Interviewer: A tryptophan stands out on a helix near the start of this target, a profilin-A-like protein from Haliotis. What are we working with?

The target sequence is: MSSSWENWATSCLTTGAAKQQASHHAGVFGLDGSVWGATDEVAREIPKDFFMTVSTIMSGGPGAGKLKIKDKSYITIRSDANLLIAKSGAGGMTVSKSKQTYVIGLYDDESVQPSNNCLAVTSICDALKDCGY

The starting antibody Fv is: VH: DVQLQESGPSLVKPSQTLSLTCSVTGDSIIYKYWSWIRKFPGNRLEYMGFVLPFGDTFYNPSLKSRISITRDTSKNQYYLDLNSVTTEDTATYYCANGSLEYWGQGTLVTVSA VL: DIVLTQSPATLSVTPGNSVSLSCRASQSVRDNLHWYQQKSHESPRLLIKYATERLSGIPSRFSGSGSGTDFTLSINSVETEDFGMYFCQQPDPNLSTFGGGTKLEIK

Designer: That tryptophan is Trp8, and the binder's H:Phe50, H:Leu52, H:Phe58 and L:Pro93 gather around it. The site also includes a later helix and the tail ending at Tyr133. H: and L: mark the heavy and light chains, each numbered sequentially; unprefixed residues are the target's. Every structure and outcome here is computed, not measured. Each trial is compared with the reference, the best design so far.

Interviewer: Would L:Pro91Met make the binder better?

Designer: Probably not; the prediction looks unchanged. In CDR-L3, methionine packs against Cys131 as proline does, while H:Phe58 loses contact with Asn7. The extra nonpolar length seems to add little, so the starting design remains the reference.

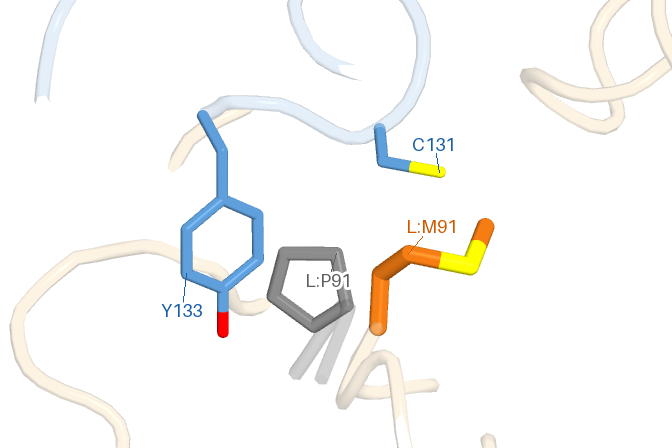
L:Pro91Met beside Cys131 and Tyr133, with the old side chain gray, the new one orange and target residues blue. Each close-up shows one of several predicted models, with close polar atoms joined by dashes; some don't hold up in repeat predictions, and the text doesn't count them.

Interviewer: How would you classify H:Phe58Leu with L:Asp92Phe?

Designer: Affinity-reducing, by prediction. The CDR-H2 phenylalanine covers Ser4, Asn7 and Trp8, whereas L:Asp92 only grazes Tyr133. The variant cannot be placed reliably. Losing an aromatic ring beside Trp8 may hurt, but either substitution could be responsible.

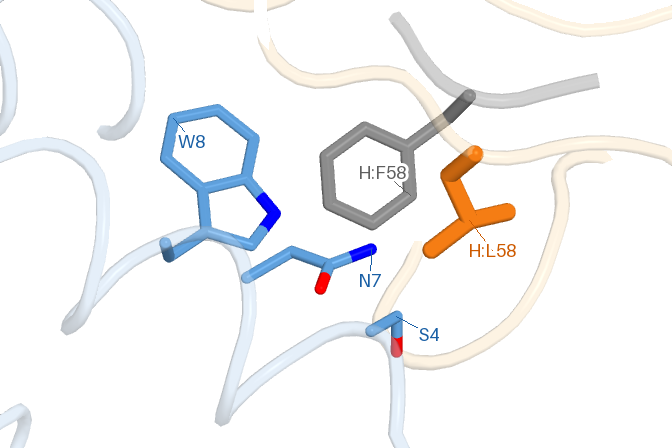
H:Phe58Leu with Ser4, Asn7 and Trp8.

Interviewer: Does H:Leu52Pro with H:Phe54Tyr bind less well than the reference?

Designer: Yes, far less well in the prediction. H:Leu52 rests on Trp8, and H:Phe54 on Thr15, Gly16, Leu119 and Ser123. The variant's position is uncertain. Proline might distort CDR-H2, or tyrosine's hydroxyl might fit poorly between the target's loop and helix.

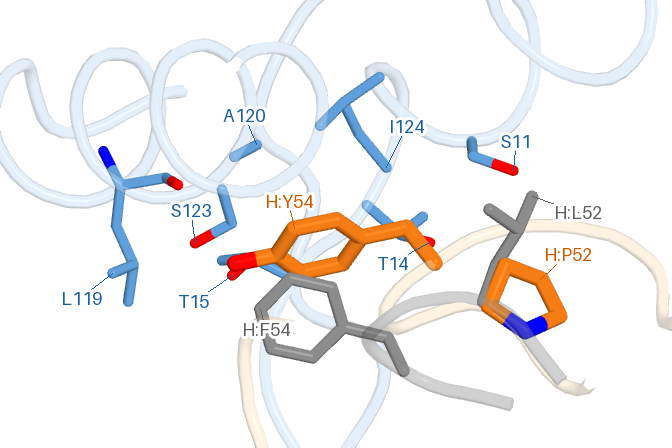
H:Leu52Pro and H:Phe54Tyr, laid onto the earlier design's pose, near Ser11, Thr15, Leu119 and Ser123.

Interviewer: What is the expected effect of H:Asp56Arg with L:Arg30Thr?

Designer: They are expected to enhance binding, and this becomes the reference. In CDR-H2, arginine gives up aspartate's salt bridge to Lys19, keeps the hydrogen bond to Ser11, and lays its long chain against Thr10 and Ser11. In CDR-L1, threonine drops the hydrogen bond to Gln100 and finds no lasting partner. The added packing may outweigh those losses, though neither substitution is isolated.

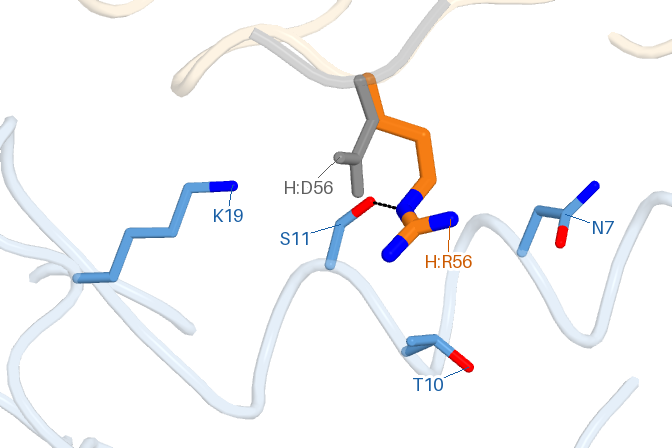
H:Asp56Arg with Asn7, Thr10, Ser11 and Lys19.

Interviewer: Would H:Phe54Trp with L:Asn94Trp improve it?

Designer: Probably not; the prediction looks far worse. In the current reference, H:Phe54 touches Gly16 and Ser123, while L:Asn94 packs against Ser4 and Trp5 and hydrogen-bonds to Trp8. No dependable arrangement emerges for the variant. Either bulky indole could crowd its site.

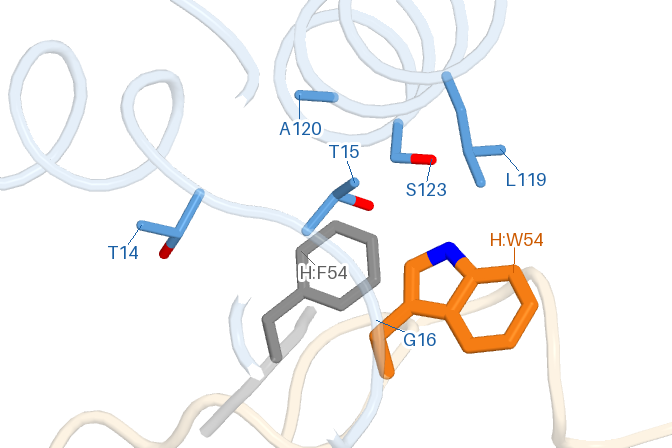
H:Phe54Trp with Thr15, Gly16, Leu119 and Ser123.

Interviewer: Where would you class H:Tyr33Gly with H:Pro53Lys?

Designer: As strongly affinity-reducing in the model. The CDR-H1 tyrosine lies across Ala127, Asp130 and Cys131, and the CDR-H2 proline brushes Ala127. The new contacts are unresolved. Glycine removes a side chain altogether, and lysine brings charge toward a largely nonpolar helix face; either could be costly.

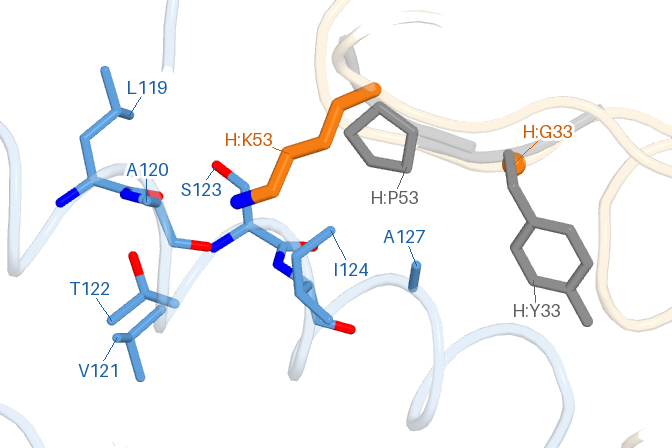
H:Tyr33Gly and H:Pro53Lys, laid onto the earlier design's pose, near Ala120, Ser123, Ile124 and Ala127.

Interviewer: Does L:Pro93Val weaken binding?

Designer: Yes, it is predicted to. This CDR-L3 proline nestles among Trp5, Trp8, Leu128, Cys131 and Tyr133, and with valine the complex has no trustworthy geometry. Valine is also nonpolar, so proline's ring shape or its restraint of the loop probably matters.

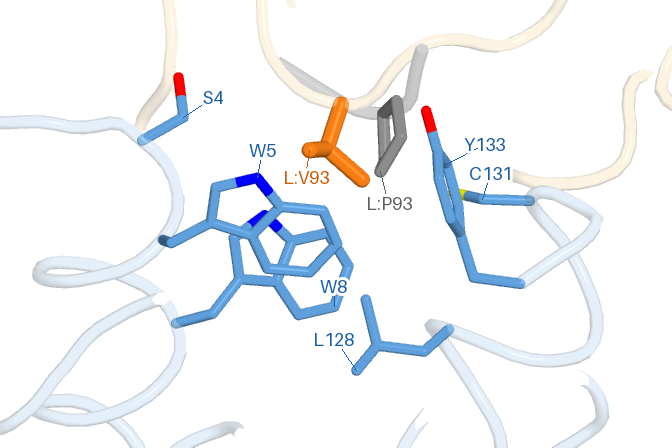
L:Pro93Val among Trp5, Trp8, Leu128, Cys131 and Tyr133.

Interviewer: What should we expect from H:Leu52Trp with L:Pro91Ala?

Designer: They are expected to diminish binding greatly. H:Leu52 contacts Trp8, and L:Pro91 now contacts Tyr133, but the variant's placement is unclear. Tryptophan may be too large beside Trp8, although the change to alanine could contribute.

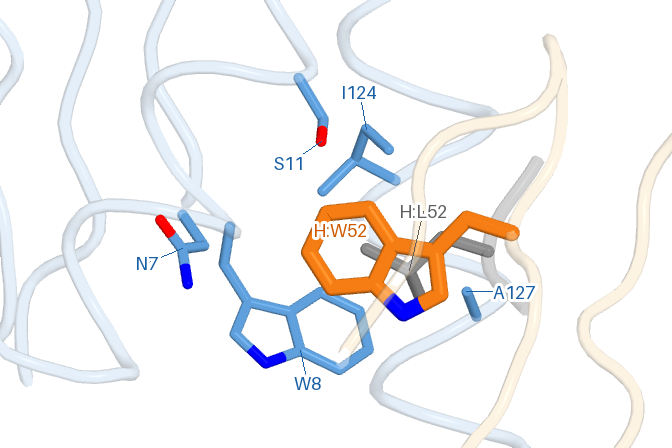
H:Leu52Trp with Trp8, Ser11, Ile124 and Ala127.

Interviewer: Would H:Phe50Ile with H:Pro53Phe help?

Designer: Probably not; the modelled result is far worse. H:Phe50 packs against Trp8, while H:Pro53 just reaches Ala127. The variant settles into no convincing position. One substitution removes an aromatic partner of Trp8 and the other adds bulk by the helix, and this trial cannot separate them.

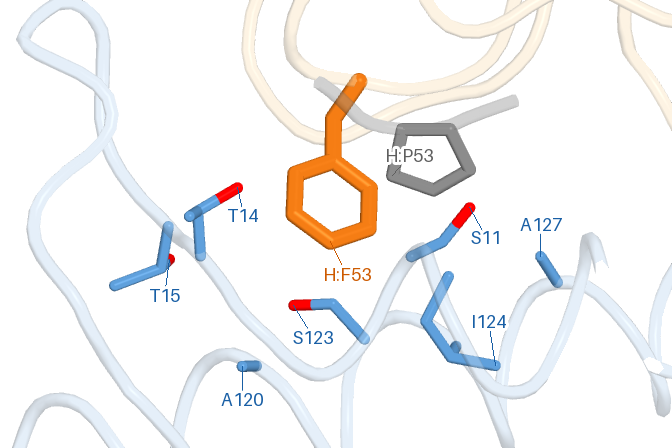
H:Pro53Phe with Ala120, Ser123, Ile124 and Ala127.

Interviewer: Is H:Ser99Asp affinity-enhancing, affinity-reducing or neutral?

Designer: Neutral, as predicted, so it is not kept. The CDR-H3 serine forms a backbone-to-backbone hydrogen bond with Asp130. Aspartate instead packs against Asp130, bringing like charges together. That looks unfavorable, and the contacts don't explain why it is tolerated.

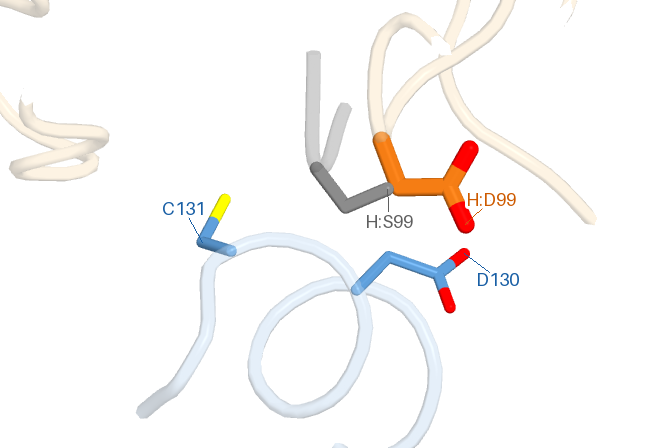
H:Ser99Asp with Asp130 and Cys131.

Interviewer: Does H:Pro53Thr with L:Asn32Thr bind less well?

Designer: Yes, less well by prediction. H:Thr53 skims Ser123 where proline skims Ala127, and in CDR-L1, L:Thr32 keeps asparagine's hydrogen bond to Gln100. Such small contact changes don't account for the decline. Losing proline's rigidity is one possibility.

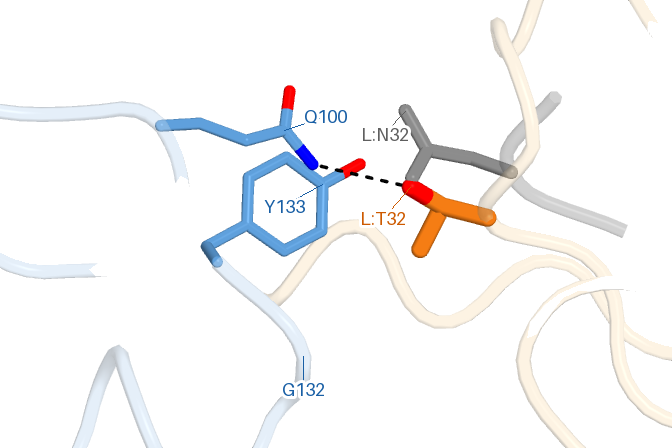
L:Asn32Thr with Gln100, Gly132 and Tyr133.

Interviewer: What effect is expected from H:Gly98Tyr?

Designer: Essentially none, and the reference stands. Tyrosine turns this CDR-H3 glycine's faint contact with Asp130 and Cys131 into real packing, but H:Leu52 loses contact with Trp8. The gain and loss may cancel.

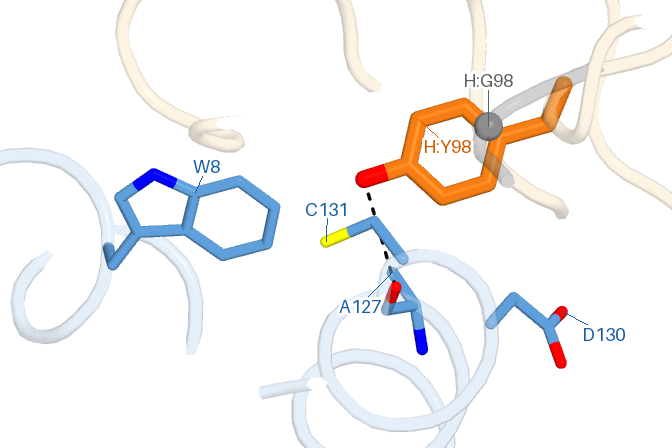
H:Gly98Tyr with Trp8, Ala127, Asp130 and Cys131.

Interviewer: Would L:Pro91Arg make the binder better?

Designer: Probably, yes; the prediction improves, making this the reference. Proline's packing on Tyr133 gives way to a hydrogen bond from arginine to Asp130's backbone. L:Asn32 switches its hydrogen bond from Gln100 to Cys131's backbone, L:Asn94 gains one to Ser4, and H:Phe54 reaches Ala120. Meanwhile, L:Tyr50 leaves Lys99 and L:Pro93 leaves Leu128. Carbonyls at a helix's end welcome positive hydrogen-bond donors, which may be why arginine helps where methionine does not.

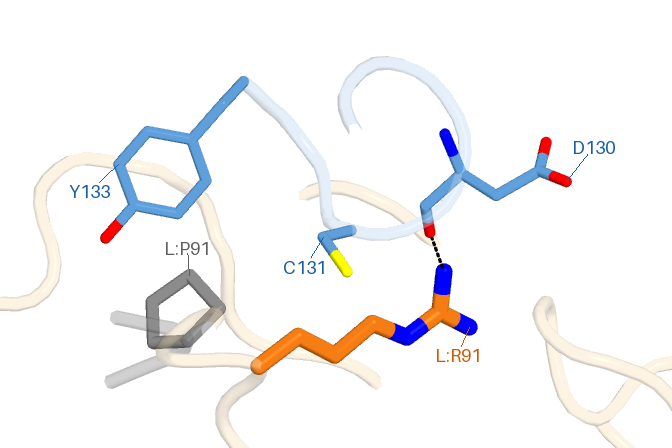
L:Pro91Arg with Asp130, Cys131 and Tyr133.

Interviewer: How do you classify L:Asp31Trp with L:Asp92Tyr?

Designer: The prediction is strongly affinity-reducing. L:Asp31 in CDR-L1 forms a salt bridge with Lys99, and L:Asp92 lightly touches Tyr133. The variant's contacts cannot be established. Tryptophan cannot preserve the charge pair, but L:Asp92 also turns aromatic in an earlier unfavorable pair, so both remain suspect.

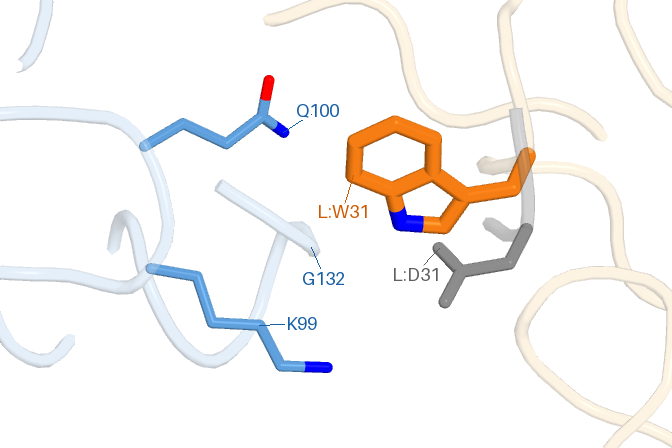
L:Asp31Trp with Lys99, Gln100 and Gly132.

Interviewer: Does H:Pro53Phe alone bind less well than the reference?

Designer: Yes, it is predicted to bind far less well. Proline now packs against Ser123, Ile124 and Ala127. Phenylalanine retains Ser123 and Ile124 but loses Ala127. Its neighbor H:Phe54 trades Ala120 and Ser123 for Gly16, and H:Arg56 leaves Asn7. L:Pro93 regains Leu128 and L:Asn94 its hydrogen bond to Trp8, apparently without compensating. Since lysine and threonine also appear in unfavorable variants, proline's compact, rigid shape seems to seat CDR-H2 on the helix.

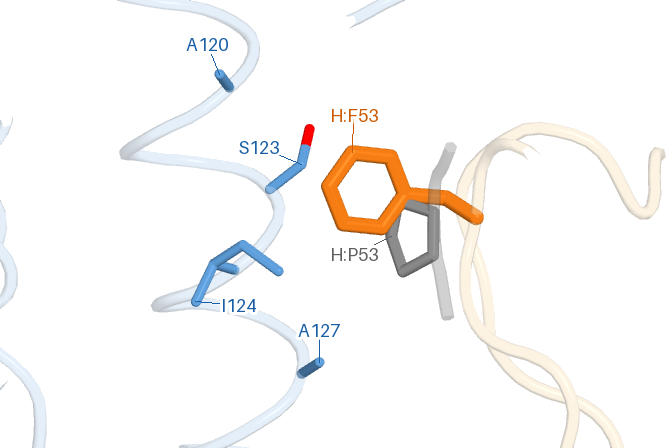
H:Pro53Phe with Ala120, Ser123, Ile124 and Ala127.

Interviewer: What is the expected effect of H:Tyr33Leu?

Designer: It is expected to enhance binding greatly, and it becomes the reference. Leucine keeps Ala127 but gives up tyrosine's contacts with Asp130 and Cys131. L:Asn32 gains packing on Gly132, and L:Arg91 exchanges its bond to Asp130 for a backbone hydrogen bond to Tyr133. A smaller nonpolar side chain may let the target's tail settle against the light chain. The glycine variant, despite its accompanying substitution, hints that some side chain is still needed.

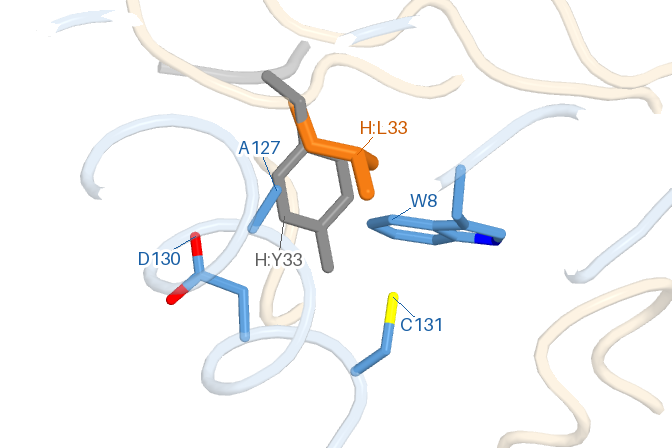
H:Tyr33Leu with Trp8, Ala127, Asp130 and Cys131.

Interviewer: Which design is best overall?

Designer: The one carrying H:Tyr33Leu, H:Asp56Arg, L:Arg30Thr and L:Pro91Arg. It is predicted to bind far better than the start, with a confidently modelled interface.

Its sequence is: VH: DVQLQESGPSLVKPSQTLSLTCSVTGDSIIYKLWSWIRKFPGNRLEYMGFVLPFGRTFYNPSLKSRISITRDTSKNQYYLDLNSVTTEDTATYYCANGSLEYWGQGTLVTVSA VL: DIVLTQSPATLSVTPGNSVSLSCRASQSVTDNLHWYQQKSHESPRLLIKYATERLSGIPSRFSGSGSGTDFTLSINSVETEDFGMYFCQQRDPNLSTFGGGTKLEIK

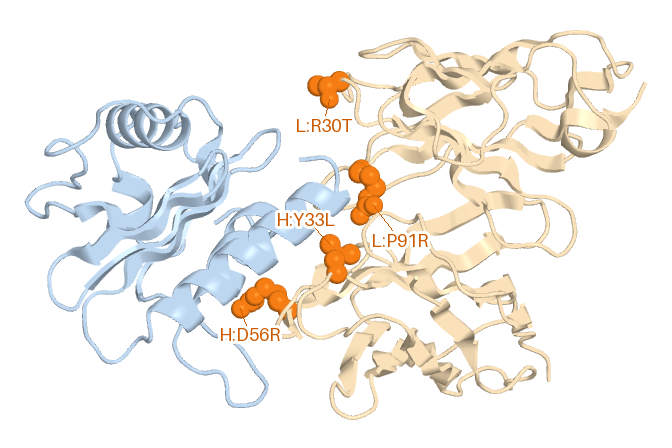
The whole final complex, target pale blue and binder pale orange, with side chains that differ from the start as orange spheres.

Interviewer: What does this target want from a binder?

Designer: The predictions favor nonpolar cover for Trp8 from H:Phe50, H:Leu52 and H:Phe58, with the ring of L:Pro93 against Trp5 and Tyr133. On the later helix, they favor compact H:Pro53 and medium-sized H:Leu33 at Ala127, with the aromatic H:Phe54 and H:Tyr31 by Leu119.

Around that core, the favored design has long or polar side chains. H:Arg56 lies along Asn7 and Thr10, L:Arg91 and L:Asn32 hydrogen-bond to the tail, L:Asn94 bonds to Ser4, and L:Asp31 pairs with Lys99.

The clearest things to avoid are phenylalanine in place of H:Pro53 and valine in place of L:Pro93. Paired substitutions also caution against tryptophan at H:52, H:54, L:31 or L:94, and aromatics at L:92. Overall, the predictions favor close fit over added bulk.